# Reading a minibinder's interface with a MoaD/ThiS family protein

The surface covered here belongs to a MoaD/ThiS family protein from a Leptospiraceae bacterium. It is a patch of strands and loops that mixes hydrophobic and charged side chains, and a 70-residue minibinder lay across it with two helices. All structures and binding outcomes below were computed, not measured.

Target sequence: MRVVQIMVFARLKEFFESDFKLELSAHEQTVDRVLAKLQTMNPAAAEVLRGCRVAINENLVDDTADVPENSILAILPPSSGG

Starting binder: PGMSKEKAKALVRIVLRLVINARQELKKAKKEGASKAKIKAIEKLVKEFEGFLEEAQEELKEAEEREAAQ

Co-folded model of the target and the binder:
């Protein structure tokens, strides 16, 4: 079990608190699994979450990246107009 | 209620690093004579991250205003 901090931007704040803690079981400790967990928490966010980039701490990561204990995940939704 | 001042500062720091890294990538690509397409793609990334930085800075400004109103 890992605990991480989620921080969301822009349109995602319509679906989630701007920042919150998230507990990750052993099966949920990669970026793609975290995004799936967020979608389960609020299915209305599915379209926006599908296009998001993720930064762990200060680095952009891909879907397969491991999510360390106590890391900060910034969820960066796609820009539709810019 | 909005994001705490401490968390907003952390968010600004995170996004600022992303902006700095993208700008450095752009500078390197230009110095190395990368293709116009590659340079344009990196410029788009820089612009997107600069937008997120503006958002994070607004979060910080709003957090500072809430604290100042105490």
């Amino acid at each position: 079990m890992r605990v991480v901090q989620i921080m969301v931007f822009a349109r995602l704040k319509e679906f989630f608190e701007s920042d919150f803690k998230l507990e990750l079981s052993a099966h949920e400790q990669t970026v793609d699994r975290v995004l799936a967990k967020l979608q389960t928490m609020n299915p209305a966010a599915a379209e926006v979450l599908r296009g998001c980039r993720v930064a762990i701490n200060e680095n952009l990561v891909d879907d397969t990246a491991d999510v360390p204990e106590n890391s900060i995940l910034a969820i960066l939704p796609p820009s539709s107009g810019g | 209620p909005g994001m705490s001042k401490e968390k907003a500062k952390a968010l600004v720091r995170i996004v600022l690093r992303l902006v700095i890294n993208a700008r450095q990538e752009l500078k390197k690509a230009k110095k190395e004579g990368a293709s116009k397409a590659k340079i344009k793609a990196i410029e788009k990334l820089v612009k997107e991250f600069e937008g997120f930085l503006e958002e994070a800075q607004e979060e910080l400004k709003e957090a500072e205003e809430r604290e100042a109103a105490q």

Each design was made from the current lead, the best binder so far, and compared with it.

## Design 1

The binder took R to H at position 13, I to Y at 14 and E to V at 55. R13 had grazed target E58, and I14 had rested on N57 and I72. E55 had touched target F9, hydrogen-bonded to the A10 backbone and paired with K13.

The combination was predicted to hurt binding badly. No reliable pose emerged. Valine cannot reproduce E55's polar bonds, though any of the substitutions could be responsible.

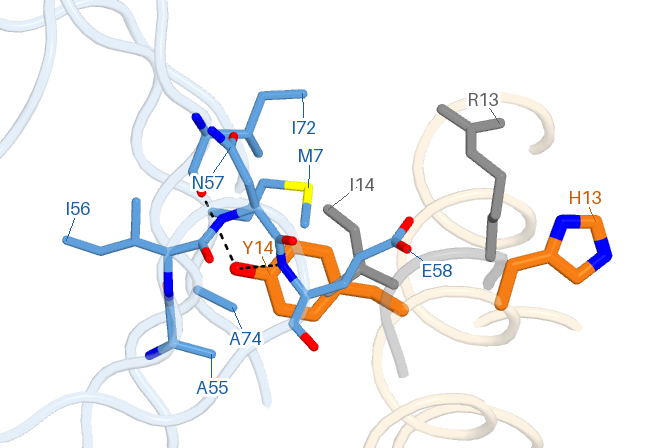
I to Y at 14 and R to H at 13 near target N57, E58 and I72, with old side chains gray, new ones orange and target residues blue. The close-ups each come from a single predicted structure, whose polar contacts are dashed; the discussion ignores those that don't recur across predictions.

## Design 2

Next came M to F at position 3, R to G at 17 and F to I at 52. M3 had touched target S18 and D19, R17 had formed a salt bridge with E58, and F52 had lain against F9, L76 and P77.

This yielded a binder expected to grip less firmly. Its placement was uncertain. Glycine can destabilize a helix and isoleucine offers less surface than phenylalanine, but neither effect was isolated.

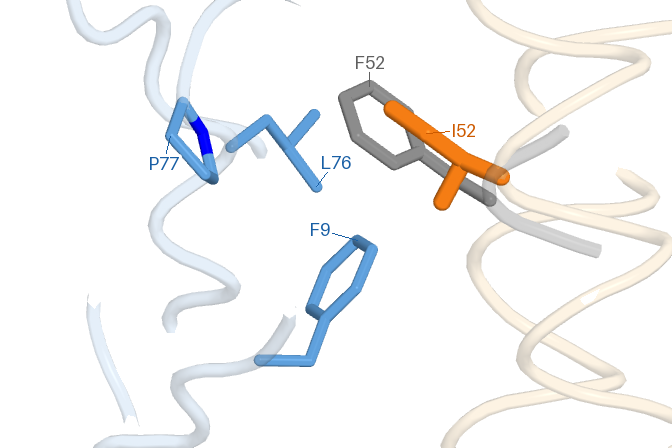
F to I at 52, with target F9, L76 and P77.

## Design 3

N to Y at position 21 replaced a binder residue that only brushed target E58.

With this substitution, the modelled grip loosened. No dependable pose was found, so contacts cannot explain why; the ring may have been too bulky.

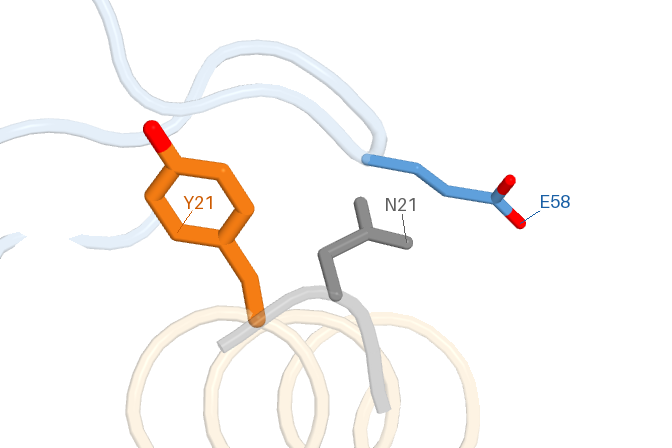
N to Y at 21, with target E58.

## Design 4

L to Q at position 11 altered a first-helix residue lying against target M7 and F9.

For this variant, predicted binding stayed about the same, and the lead stood. Glutamine kept those contacts and hydrogen-bonded to target K13 and the backbones of V8 and S18. Those bonds may merely have offset the cost of burying a polar group.

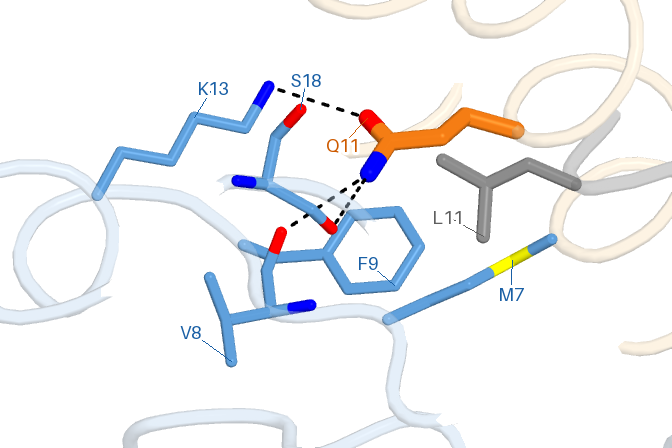
L to Q at 11, with target M7, V8, F9, K13 and S18.

## Design 5

This design combined M to I at position 3, I to V at 14 and F to L at 52. The old residues had met target S18 and D19, N57 and I72, and F9, L76 and P77, respectively.

Relative to the current lead, the computed interaction was far weaker. No convincing pose remained. All the replacements were hydrophobic, suggesting that shape and size matter at one or more of these sites.

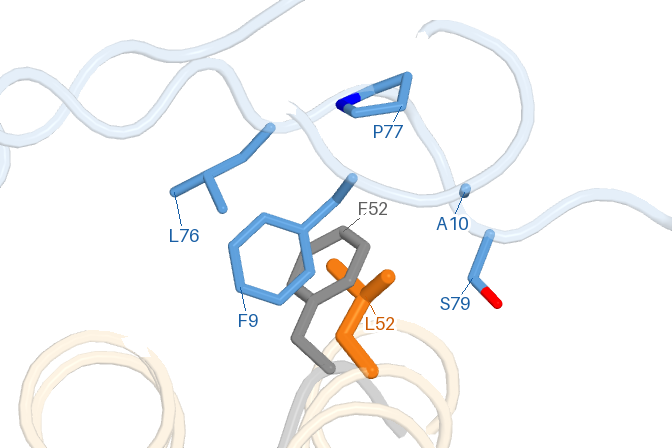
F to L at 52, with target F9, L76 and P77.

## Design 6

R to L at position 17 replaced the binder arginine paired with target E58.

The substitution rendered the modelled binder less sticky. Leucine still touched E58, but without a salt bridge. A purely hydrocarbon side chain is probably a poor neighbor for that carboxylate.

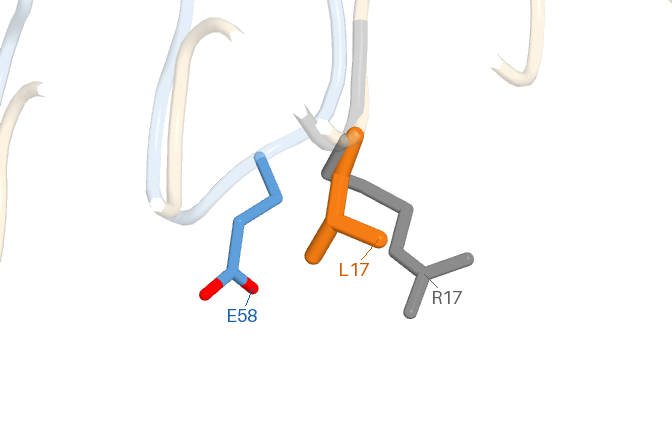
R to L at 17, with target E58.

## Design 7

The first helix received K to T at position 7, L to F at 11 and R to Q at 17. K7 had touched target M7 and paired with D19, L11 had met M7 and F9, and R17 had paired with E58.

Together they were predicted to help binding, and this became the current lead. T7 touched target D19, F11 touched M7 and D19, and Q17 stayed against E58. Credit cannot be divided, but the lost salt bridges were evidently dispensable in this combination. Unlike leucine, glutamine kept a polar group near E58.

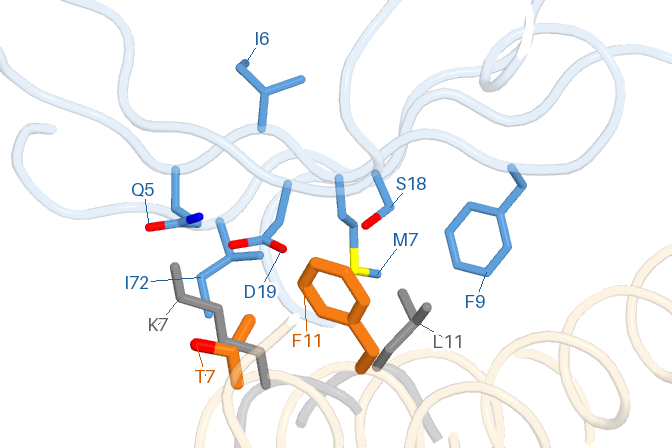
L to F at 11 and K to T at 7, with target M7, F9 and D19.

## Design 8

G to P at position 2 changed a binder loop residue with no lasting target contact.

The resulting binder was expected to grip about as firmly, and was not carried forward. Proline also stayed clear of the target, so any stiffening of the loop apparently mattered little.

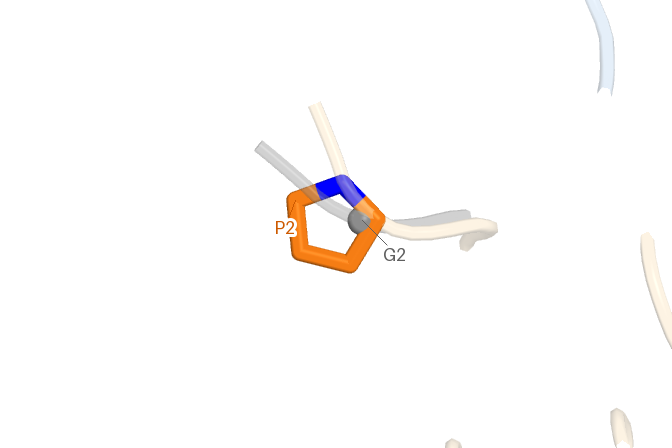
G to P at 2, with no target residue close enough to draw.

## Design 9

P to N at position 1 changed the binder's first residue, which had no stable hold on the target.

Once it was made, the modelled grip was about as tight, leaving the lead in place. Asparagine found no steady partner. Elsewhere, binder F11 reached target Q5 and binder E48 hydrogen-bonded to the S79 backbone, without evident benefit.

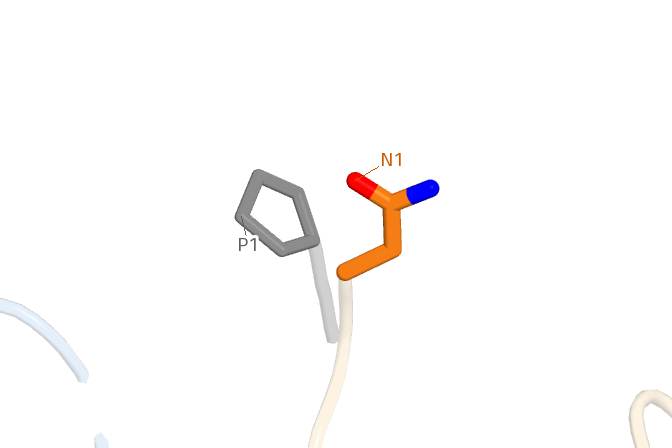
P to N at 1, with no target residue close enough to draw.

## Design 10

V to I at position 15 enlarged a binder side chain resting on target F9.

Predicted binding persisted essentially unchanged, and valine was retained. Isoleucine met the same ring, suggesting room for an extra carbon but little reward for it.

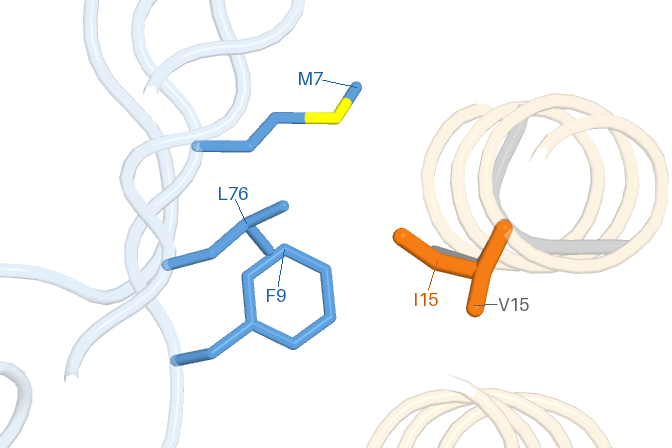
V to I at 15, with target M7, F9 and L76.

## Design 11

L to T at position 18 replaced the binder leucine sitting against target A55.

The computed interaction became much weaker. The binder had no trustworthy pose. Threonine is shorter, polar and less comfortable in helices, so it probably filled this hydrophobic spot poorly.

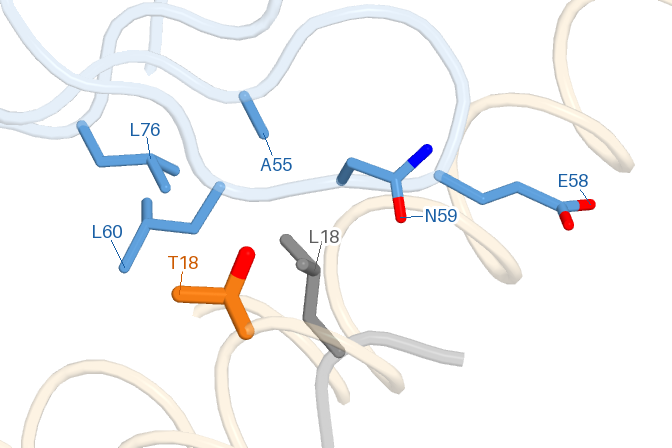
L to T at 18, with target A55, L60 and L76.

## Design 12

E to M at position 48 altered a second-helix residue that formed a salt bridge with target R53 and hydrogen-bonded to S79.

This left the binder less sticky in the prediction. Methionine only skimmed target R53, P77, P78 and S79, while binder F11 shifted from target D19 to F9. Losing the carboxylate's polar bonds was the likely cost.

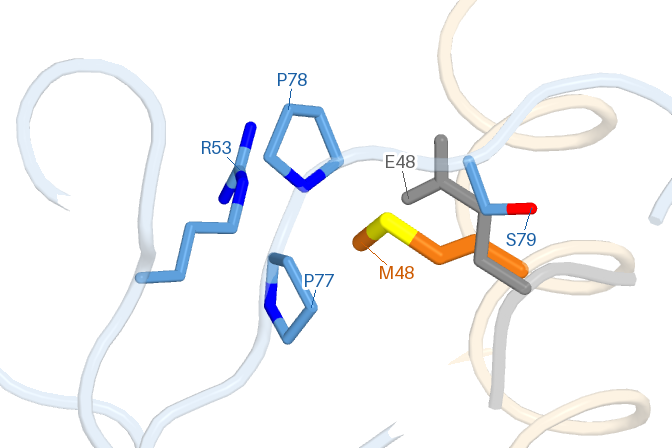
E to M at 48, with target R53, P77, P78 and S79.

## Design 13

L to Y at position 18 revisited the binder's contact with target A55.

The change was predicted to hurt binding severely. No credible pose was obtained. With both a smaller and a larger hydroxyl-bearing residue faring poorly, the site seems to need leucine's size, its hydrophobicity or both.

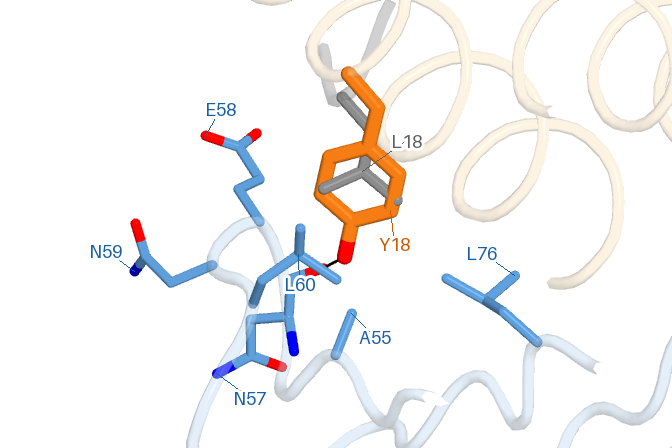
L to Y at 18, with target A55, N59 and L60.

## Design 14

A to D at position 10 put a charge on a binder residue that just grazed target I72.

It yielded a binder predicted to grip more firmly, which became the current lead. Aspartate still only grazed I72, so the contacts do not explain the gain.

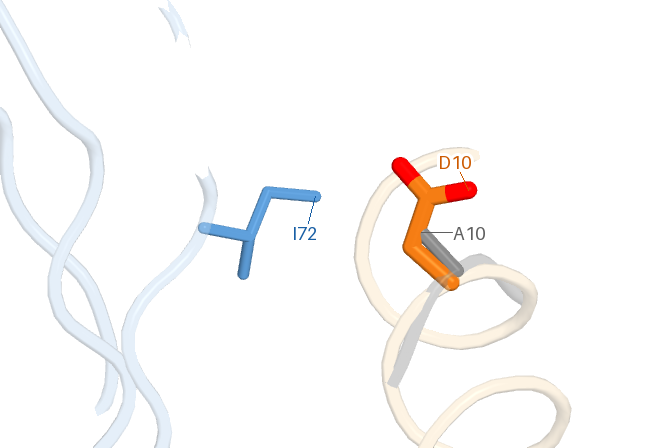
A to D at 10, with target I72.

## Design 15

F to A at position 11 removed the binder ring lying against target M7 and D19.

With alanine there, the binder was expected to grip far more tightly, and it took over as the current lead. A11 touched only M7. The ring may have crowded the target's strands, keeping the helix from settling. Since glutamine had also matched leucine here, a large hydrophobic side chain seems unnecessary.

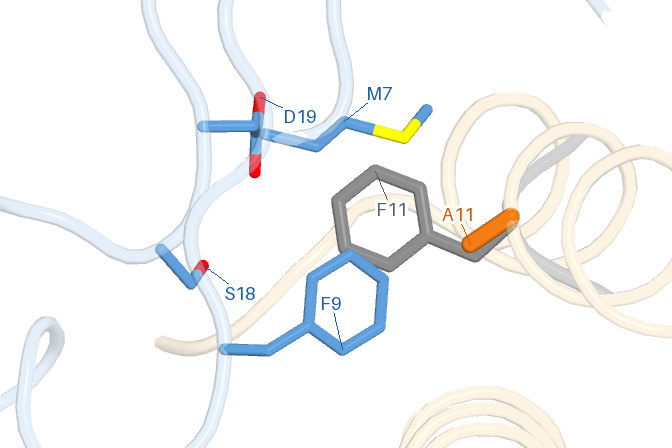
F to A at 11, with target M7, F9, S18 and D19.

## Design 16

M to Y at position 3 changed a binder loop residue touching target S18.

For this variant, predicted binding deteriorated. Yet tyrosine touched target K13, S18 and D19 and hydrogen-bonded to the V8 backbone. Binder T7 also gained a hydrogen bond to target Q5, and binder F49 reached R53. These added contacts leave the decline unexplained.

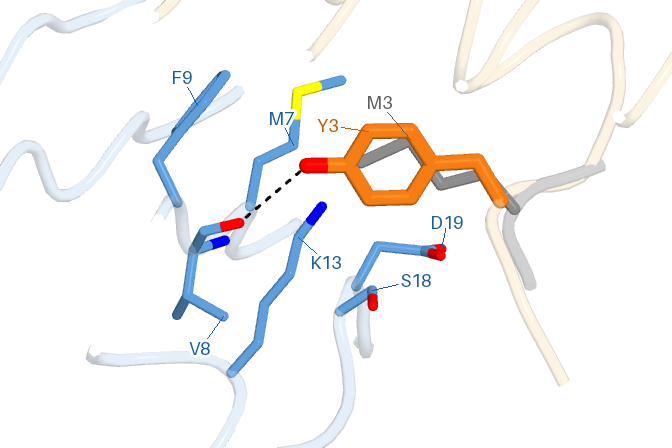
M to Y at 3, with target V8, K13, S18 and D19.

## Design 17

The binder took R to Y at position 13, E to K at 48 and F to L at 52. In the current lead, R13 paired with target E58, E48 bonded to R53 and S79, and F52 covered F9, L76 and P77.

The modelled interaction was far weaker. No pose could be assigned with confidence. Lysine facing target R53 would be expected to repel it, though the other substitutions may have contributed.

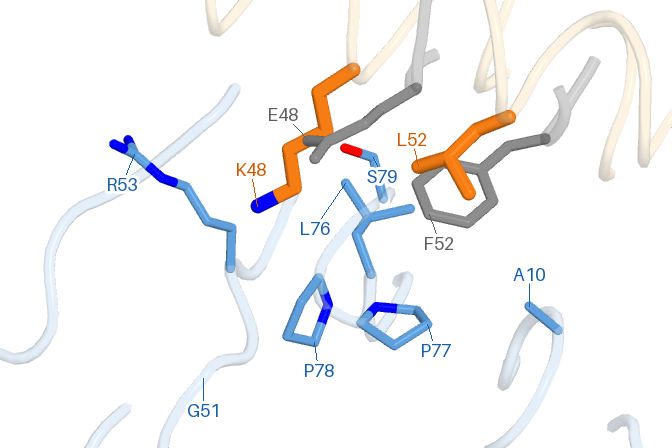
E to K at 48 and F to L at 52, with target R53, L76, P77 and S79.

## Design 18

P to N at position 1 was tried on the newer lead, whose proline likewise had no steady target contact.

It made the binder no more or less sticky in the prediction, and proline stayed. Asparagine again formed no lasting contact, consistent with a terminus outside the interface.

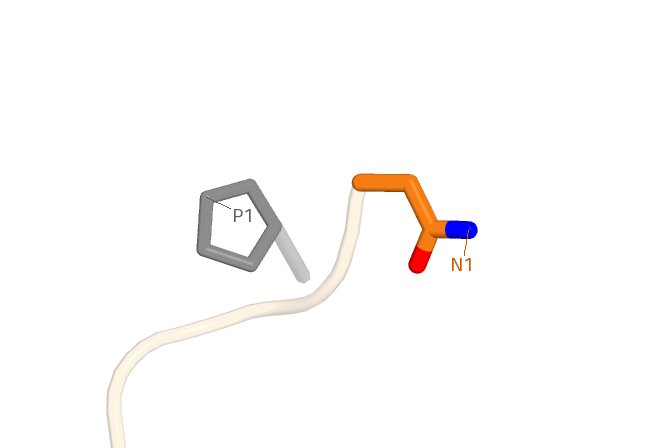
P to N at 1, with no target residue close enough to draw.

## What this target wants

The best binder was design 15, carrying K to T at position 7, A to D at 10, L to A at 11 (by way of F) and R to Q at 17. Its interface was confidently modelled, and its predicted binding far exceeded the starting binder's.

Final binder: PGMSKETAKDAVRIVLQLVINARQELKKAKKEGASKAKIKAIEKLVKEFEGFLEEAQEELKEAEEREAAQ

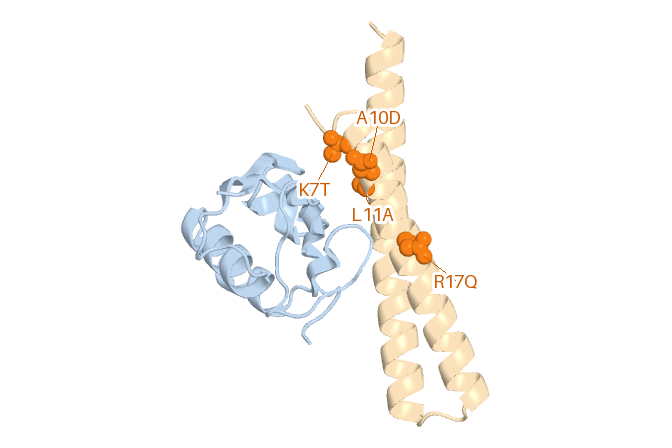
The final complex, with the target pale blue, the binder pale orange and side chains that differ from the start as orange spheres.

The predictions favor a hydrophobic center: binder L18 against target A55 and L60, valine or isoleucine at 15 against F9, and a small alanine at 11 beside M7. Binder I14 on target N57 and I72, F49 on L60, and F52 on F9, L76 and P77 complete it. Positions 14 and 52 were changed only in combinations, all unfavorable, and 49 was never tested.

Around that center, the models favor polar partners. Binder E48 should stay acidic for target R53 and S79, and position 17 polar beside target E58. The best design also paired binder R13 with target E58, and binder E55 and E59 with target K13, though these pairs were never tested alone. Aspartate was preferred to alanine at binder position 10, for unclear reasons.

The predictions argue against phenylalanine at binder position 11, tyrosine at 3, 18 or 21, threonine at 18, and hydrophobic replacements at 17 or 48.